Substitutions in a three-helix minibinder against lipoate-protein ligase

The target is lipoate-protein ligase from Clostridioides difficile, an enzyme that attaches the cofactor lipoate to proteins; the sequence used may be one domain of it. The binder is a 78-residue minibinder. Every structure and every outcome below was computed by scoring modelled interfaces, and none was measured in an experiment.

Target sequence: MYYLLNKSTNPYFNLALEEYLFLNDKYNDDIIIIWRNEESIFIGKNQNPYQEVYHDVIEKGEIPILRRISGGGTVYHDLGNINMSFIQKDRQLHEIDFLEHTKFMQKMLSTLGLDVSITERKDLFLNGKKISGSAQSIKRKNSLYHGTLLYDSDLNKLTKYLNSNKATESNATNLFQVKVTNIKFLLEKDINYFLDYCVELFKI
Starting design: MDDEELDEWVKEQAKEIMKEFKEYMEKAARRNGGNPKRIEYLEKFEKDLEEIIGALVKIMPSRPDDDPLPVSAFVPPR

In silico complex, binder last:
């Protein structure tokens, strides 16, 4: 198992690095990547950006919009949103347990004294508010799980850029917004403290 | 193994990684369309890769020597 703290905040580079390590056959060991991006929006493999991001945000072109190879929902990224990618190599389908990674992230936070719950969607919640979402991909015999940790993100920009009101796309009559929060609100440590904690925990 | 042989192997692997990684960058960029900042980020990929190339060589399974390569991938504060 290798642990990699990616120093880049370039969202195009960071997405490519994850895909390179996930898909390239010269890398046969399991890898965990810790990374974060300058301001950007990531959409899932099958999402329409015009349904996830407000039209004027797209038309201005001032924020990058990147498409993942994994499914799942749209994520606002900034330097306060920490990403963890879990890449496993040479697995049979029955050996893949994505919940293991969600539990790993939960344990990291519980070790810091945070009482974090896991949902059926593998989201993490703190005090009834969402702090993490995840997405997965399986290609050949390799698996990718990647999850976010809302540490010190600009939650005002998150709500301004992402279209949370998707009633016209959905046949569902009962839509509600999931409230989000930052881990820093409870932990009261800057993001460098948390990144240093990750370095110590993984012996990077 | 001597230090010169290791240095040449490392340089050779780094060149190969650079070439392969550029292909992944171009694939990712093609999925994401024509954002003006895309060009700025693509022009910086070699500098970004240089910061992590030692780590990418170190995690390769086919090194000629067991000596660890120095790895630094800390994200600076912003």
């Amino acid at each position: 198992m290798y642990y990699l703290l990616n120093k880049s905040t370039n969202p195009y580079f960071n997405l490519a690095l994850e895909e390179y390590l996930f898909l390239n056959d010269k890398y046969n060991d399991d890898i965990i990547i810790i990374w974060r991006n300058e301001e950007s929006i990531f959409i899932g493999k099958n999402q329409n950006p015009y349904q996830e991001v407000y039209h004027d945000v797209i038309e201005k072109g001032e924020i990058p919009i990147l498409r993942r190879i994994s499914g799942g929902g749209t994520v606002y990224h900034d330097l306060g949103n920490i990403n963890m990618s879990f890449i496993q190599k040479d697995r049979q389908l029955h050996e893949i347990d994505f919940l293991e990674h969600t539990k790993f992230m939960q344990k990291m936070l519980s070790t810091l004294g945070l009482d974090v719950s896991i949902t059926e969607r593998k989201d993490l919640f703190l005090n009834g508010k969402k702090i993490s979402g995840s997405a997965q991909s399986i290609k050949r015999k390799n698996s990718l799980y990647h999850g976010t940790l809302l540490y010190d993100s600009d939650l005002n920009k998150l709500t301004k850029y992402l279209n949370s009101n998707k009633a016209t796309e959905s046949n569902a009559t009962n839509l509600f917004q999931v409230k989000v929060t930052n881990i820093k609100f409870l932990l009261e440590k800057d993001i460098n403290y948390f990144l240093d904690y990750c370095v110590e925990l993984f012996k990077i | 193994m001597d230090d010169e042989e290791l240095d040449e192997w490392v340089k050779e692997q780094a060149k190969e990684i650079m070439k392969e990684f550029k292909e992944y960058m171009e694939k990712a960029a093609r999925r994401n369309g024509g954002n003006p900042k895309r060009i700025e980020y693509l022009e910086k990929f070699e500098k970004d890769l240089e910061e992590i190339i030692g780590a990418l060589v170190k995690i390769m399974p086919s090194r000629p020597d067991d000596d660890p390569l120095p790895v630094s991938a800390f994200v600076p504060p912003r």

Q: How does the starting design sit on the target?
A: It uses three helices. On helix 1, I17, E20, F21, Y24 and M25 face the target's helical stretch from Y12 to L23, and E20 also forms a salt bridge with target K26. Further along, R31 pairs with target E19, and both R31 and N32 hydrogen-bond to the backbone of target R67. On helix 2, Y41 meets target N10, P11, Y12, E38 and P64. On helix 3, D48 hydrogen-bonds to target S8 and N10, while L49, I52, L56 and I59 add greasy contacts. This design is the first template. Each candidate is compared with the template of the moment, and replaces it only if it is predicted to be better.

1. Q: The first candidate changes R to Q at position 31, on helix 1. In the template, R31 makes a salt bridge with target E19 and hydrogen-bonds to the backbone of target R67. Does the R31Q variant represent a predicted improvement in binding to the target?
A: No, a large predicted regression, so the template stays as it is. The model no longer places the complex with confidence, so no contacts can be read for Q31. A likely reason is charge: glutamine is polar but neutral, so it cannot form the salt bridge with E19.

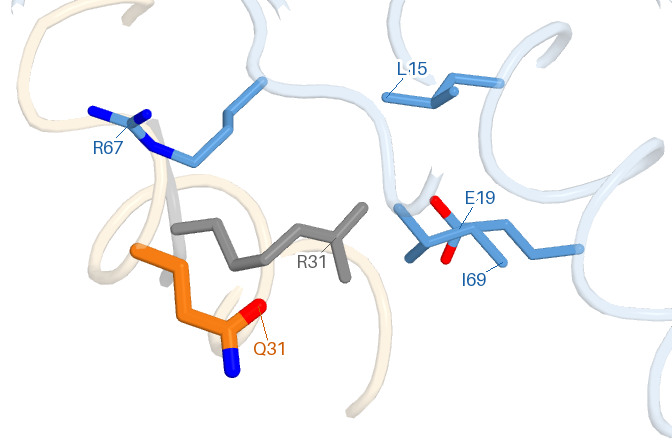
Close-up of R31Q laid onto the earlier design's pose, with the old side chain in gray, the new one in orange and target residues L15, E19, R67 and I69 in blue. The close-ups each come from a single predicted structure, whose polar contacts are dashed; some don't hold up in repeat predictions, and the text doesn't count them.

2. Q: Next comes Y to S at position 24, also on helix 1. The template's Y24 lies against target E19, Y20 and L23. Would this substitution be a predicted step backward for this binder?
A: Yes, predicted binding worsens by a wide margin, and the template is kept. Again the variant has no reliably modelled pose, so its contacts are unknown. Serine is much smaller than tyrosine and polar, so it probably cannot supply the same broad contact with Y20 and L23.

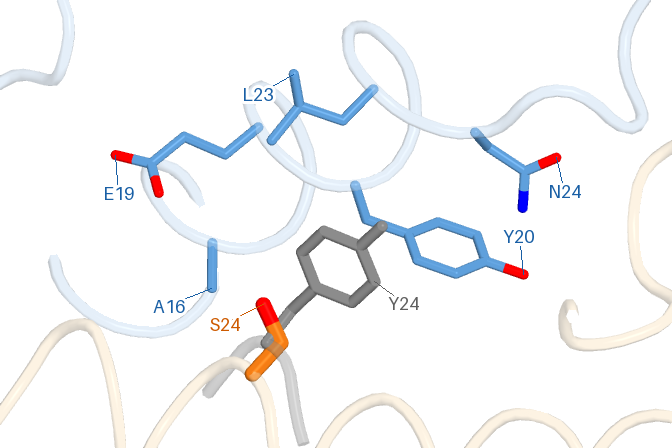
Close-up of Y24S with target residues A16, E19, Y20, L23 and N24.

3. Q: This candidate changes F to I at position 21, on helix 1. F21 rests against target F13, A16, L17 and Y20. How is the substitution predicted to affect the binder compared with the template?
A: It probably outperforms the template, by a plain margin, and becomes the new template. I21 keeps its contacts with F13 and Y20 but gives up those with A16 and L17. Elsewhere, Y24 now reaches target A16, D48 touches N10 and I52 meets F13. Isoleucine is still hydrophobic but smaller than phenylalanine, which may let the neighbouring side chains settle closer; that is an inference from the modelled contacts.

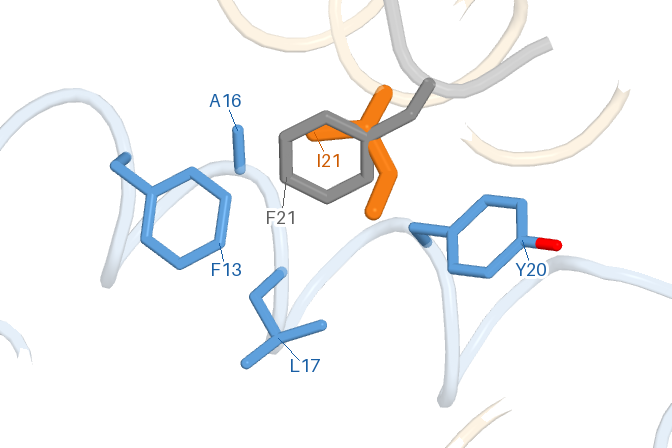
Close-up of F21I with target residues F13, A16, L17 and Y20.

4. Q: The template now carries I21. The candidate changes I to P at position 59, in helix 3, where I59 sits against target Y2 and Y27. Is the binder predicted to bind better or worse afterwards?
A: Worse, and by a large predicted margin; the template with I59 is retained. The variant's complex is not modelled with confidence, so nothing can be said about what P59 touches. Proline fits poorly inside most helices, because its ring removes a backbone hydrogen-bond donor, so a disturbed helix 3 is a plausible cause.

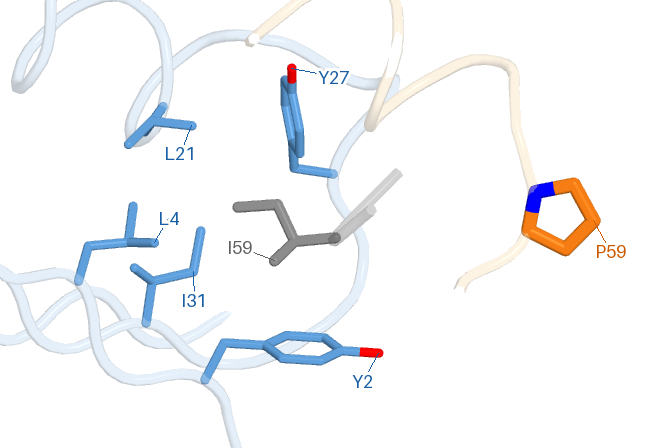
Close-up of I59P laid onto the earlier design's pose, with target residues Y2, L4, L21, Y27 and I31.

5. Q: Position 21 is revisited, this time with I to M. In the template, I21 touches target F13 and Y20. Does the I21M variant represent a predicted improvement?
A: No; predicted binding is neither better nor worse, and I21 stays in the template. M21 touches F13, A16, L17 and Y20, the same four residues that F21 touched. Against that, E20 loses its hydrogen bond to target N24, Y24 loses A16, and N32 loses a hydrogen bond to the backbone of I65. Both isoleucine and methionine are aliphatic, which may be why the two come out alike.

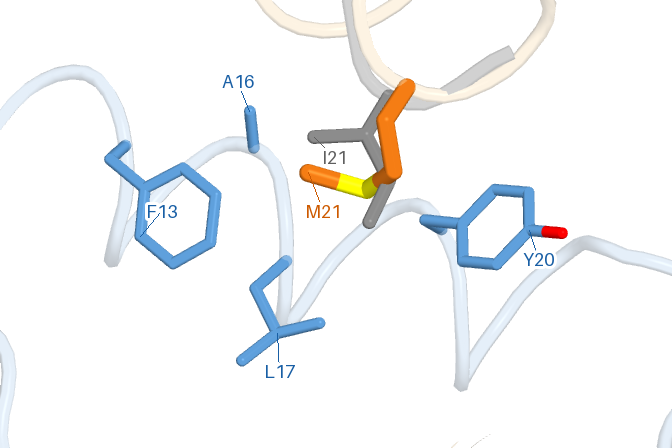
Close-up of I21M with target residues F13, A16, L17 and Y20.

6. Q: The candidate changes N to S at position 32, near the end of helix 1. N32 now hydrogen-bonds to the backbone of target I65 and lies against I65, L66 and R67. Would this be a predicted step backward?
A: No, a step forward, and a large one by prediction; S32 joins I21 in the new template. The serine touches only L66 and hydrogen-bonds to the backbone of R67. Around it, R31 gains a hydrogen bond from its own backbone to R67 and a contact with I69, and K37 touches P64, while I52 loses F13. Serine is smaller yet still able to hydrogen-bond, so it may let this stretch of the binder fit more closely against the target.

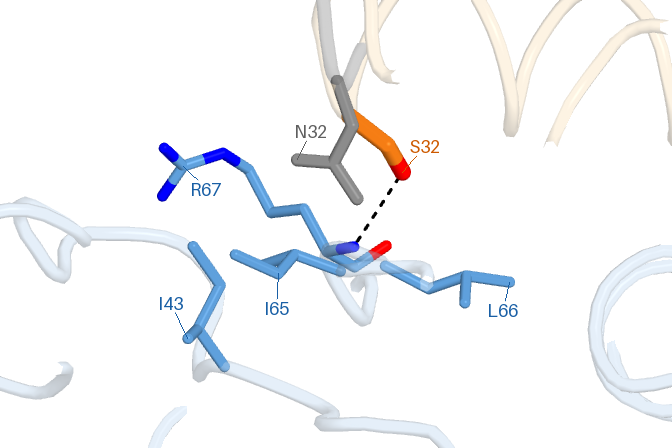
Close-up of N32S with target residues I43, I65, L66 and R67.

7. Q: Here A becomes V at position 28, on helix 1. A28 only grazes target L15. How is the substitution predicted to affect the binder compared with the template?
A: It probably matches the template, which is left unchanged. V28 does find more to touch, namely Y12, L15 and A16, and N35 gains a contact with P64, but R31 no longer meets I69. The larger hydrophobic side chain is evidently accommodated, yet the added contacts bring no predicted gain, and the model does not show why.

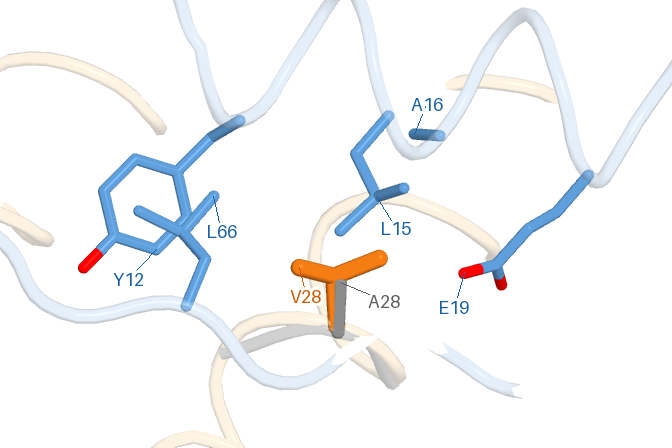
Close-up of A28V with target residues Y12, L15, A16, E19 and L66.

8. Q: This candidate changes A to V at position 73, in the loop after helix 3. A73 has no lasting contact with the target. Is the binder predicted to bind better or worse?
A: Neither; it should be similar, and A73 remains. V73 makes no lasting contact either. With the side chain away from the target both before and after, a neutral prediction is unsurprising.

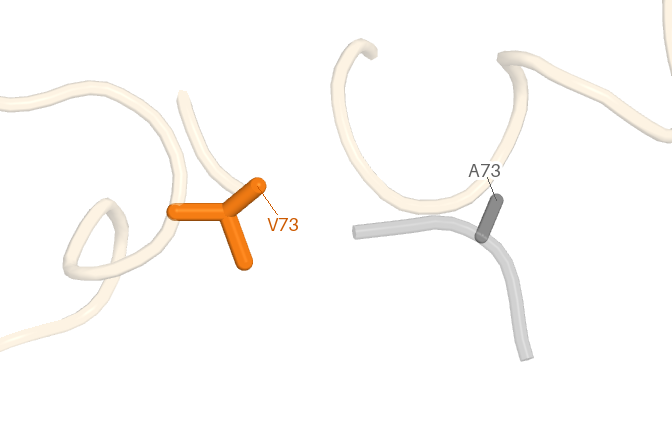
Close-up of A73V, with the old binder laid onto the new pose and no target residue close enough to be drawn.

9. Q: One residue further on, F becomes E at position 74. F74 has no lasting contact with the target in the template. Does the F74E variant represent a predicted improvement?
A: No; it is predicted to be about equal, so F74 is kept. E74 does form a salt bridge with target K7, as opposite charges can, while R31 loses its contact with I69. One new charge pair in this loop does not translate into a predicted gain.

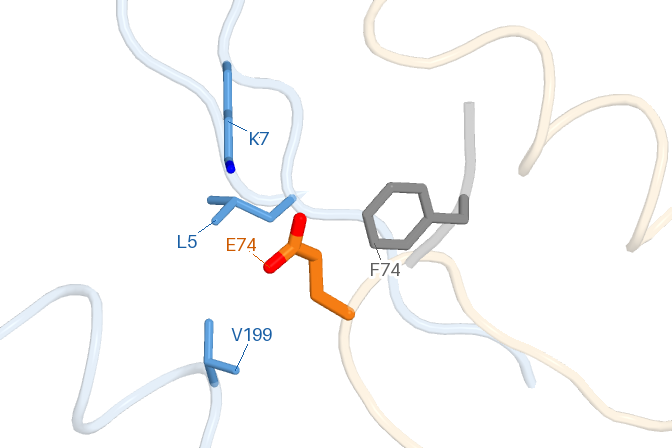
Close-up of F74E, with the old binder laid onto the new pose and target residues L5, K7 and V199.

10. Q: The candidate changes P to K at position 36, where helix 2 begins. P36 makes only marginal contact with target G61. Would this be a predicted step backward?
A: Yes, predicted binding worsens by a plain margin, and P36 stays. K36 actually gains contacts: it hydrogen-bonds to the backbone of target K60 and rests against G61. The contacts therefore do not explain the loss. One possibility is that proline's rigidity helps hold the start of helix 2, and lysine gives that up.

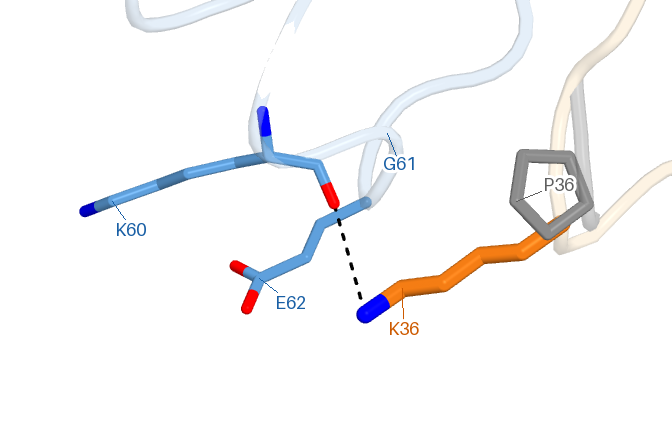
Close-up of P36K with target residues K60, G61 and E62.

11. Q: At the last residue of the chain, R becomes N at position 78. R78 has no lasting contact with the target. How is the substitution predicted to affect the binder?
A: It probably matches the template, which does not change. N78 also finds no lasting contact, and the one recorded difference is that R31 loses I69. Removing a positive charge here seems to cost nothing in the prediction, as expected of a side chain that is not engaged.

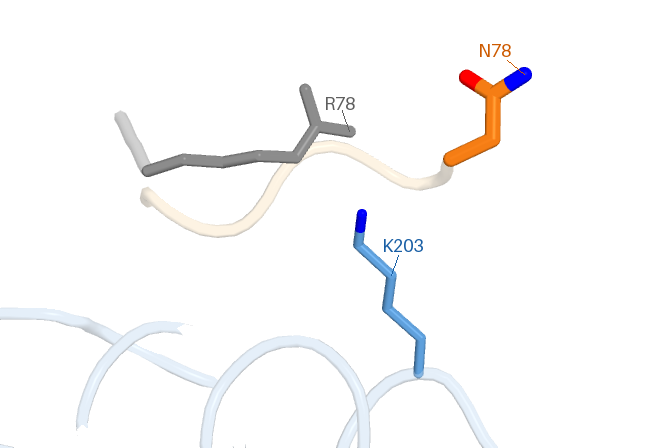
Close-up of R78N, with the old binder laid onto the new pose and target residue K203.

12. Q: Back on helix 1, E becomes A at position 16. E16 comes only marginally near target K26. Is the binder predicted to bind better or worse after the change?
A: Neither; the two should be similar, and E16 is retained. A16 in the binder has no lasting contact with the target. A glutamate could in principle attract K26, but the template shows no salt bridge between them, so there was probably little to lose.

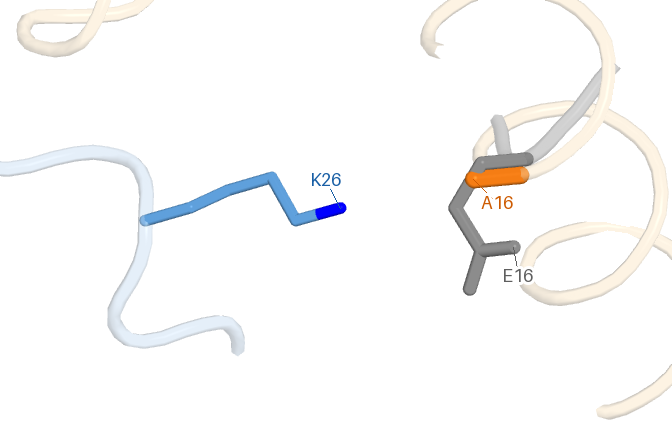
Close-up of E16A with target residue K26.

13. Q: Position 78 comes up again, now with R to V. As before, R78 has no lasting contact with the target. Does the R78V variant represent a predicted improvement?
A: No; predicted binding is neither better nor worse, and R78 stays. V78 touches nothing lasting, and K37 loses its contact with P64. Polar asparagine and hydrophobic valine give the same neutral result, which suggests that the side chain at this position matters little.

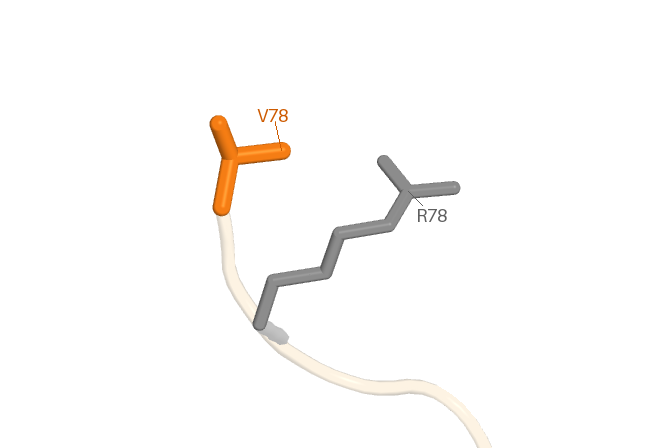
Close-up of R78V, with the old binder laid onto the new pose and no target residue close enough to be drawn.

14. Q: The candidate changes Y to A at position 41, on helix 2. Y41 lies against target N10, P11, Y12, E38 and P64, its backbone hydrogen-bonds to N10, and its side chain hydrogen-bonds to E38. Would this be a predicted step backward?
A: Yes, predicted binding falls by a large margin, and the template keeps Y41. The model gives no dependable pose for the variant, so A41's contacts cannot be described. Alanine has neither the aromatic ring nor the hydroxyl of tyrosine, so the contact with E38 and much of the surrounding surface are probably lost.

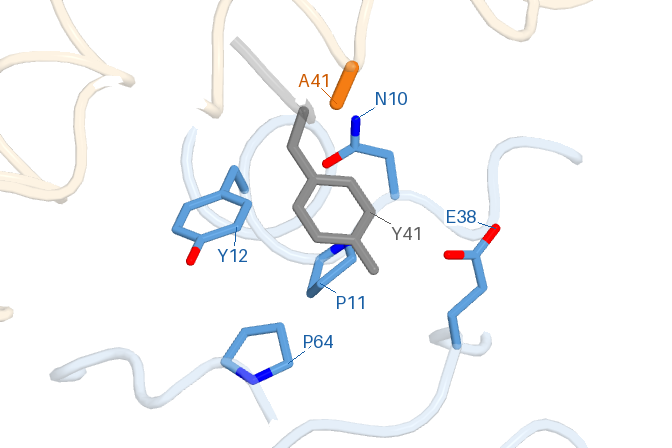
Close-up of Y41A with target residues N10, P11, Y12, E38 and P64.

15. Q: Position 24 returns, with Y to A. In the current template, Y24 touches target A16, E19, Y20 and L23. How is the substitution predicted to affect the binder?
A: It probably matches the template, and Y24 is retained. A24 touches only A16; E20 loses its hydrogen bond to N24, and I52 regains F13. Serine at this position was predicted to be far worse, but in the starting design, before I21 and S32 were present. Alanine is nonpolar and serine is not, which may account for the contrast, though the different backgrounds could also contribute.

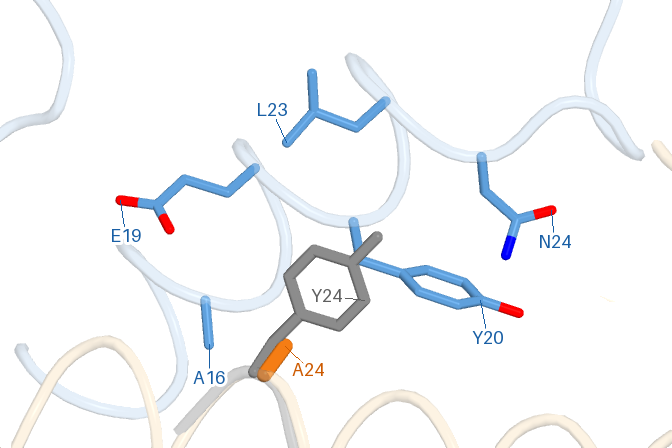
Close-up of Y24A with target residues A16, E19, Y20, L23 and N24.

16. Q: Finally, Y becomes S at position 41. Y41 has the same contacts as before, with N10, P11, Y12, E38 and P64. Is the binder predicted to bind better or worse?
A: Worse, by a large predicted margin, so the template stands. S41 has no lasting contact with the target. The disruption spreads: N35 loses its hydrogen bond to the backbone of I63, D48 loses S8, and F45 exchanges F13 for N10. New contacts, including a salt bridge from E51 to K7, do not compensate. Serine has a hydroxyl but no aromatic ring, so the ring probably matters here.

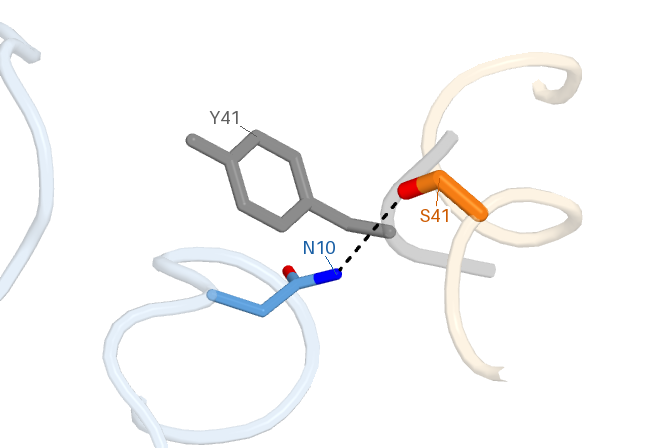
Close-up of Y41S, with the old binder laid onto the new pose and target residue N10.

The best design is therefore the starting design with two substitutions, F21I and N32S, and it is predicted to be far better than the start.

Final design: MDDEELDEWVKEQAKEIMKEIKEYMEKAARRSGGNPKRIEYLEKFEKDLEEIIGALVKIMPSRPDDDPLPVSAFVPPR

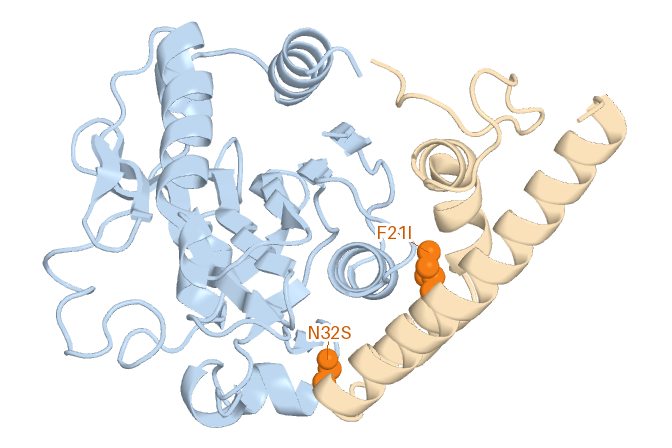
The whole final complex, with the target in pale blue, the binder in pale orange and the side chains that differ from the start shown as orange spheres.

Q: What does this target want from a binder?
A: The predictions favor a large aromatic side chain at position 41, set among target N10, P11, Y12, E38 and P64. Alanine and serine both fail badly there, so a small residue is best avoided. At position 31 they favor a positive charge facing target E19, since neutral glutamine does far worse. Its extra contact with I69 seems dispensable, because several neutral candidates lose it.

Position 21 faces target F13 and Y20 and suits an aliphatic side chain: isoleucine and methionine come out alike, and isoleucine beats phenylalanine. At position 32, near the backbone of R67, small polar serine is strongly preferred to asparagine, the only other residue compared there. Position 24 tolerates alanine in the improved design, so the tyrosine's wide contact is not essential there; serine looks risky, though it was tested only in the starting design.

Q: What else should a designer avoid, and where is there freedom?
A: Proline at position 59 in helix 3 is predicted to be very harmful, whereas proline at position 36, where helix 2 begins, is worth keeping over lysine. Positions 16, 28, 73, 74 and 78 accept the changes tried with little predicted effect. The broader lesson is that more contacts do not guarantee a better prediction: V28, E74 and K36 all gain some without improving the design, while I21 and S32 touch fewer target residues than their predecessors and are predicted to do better.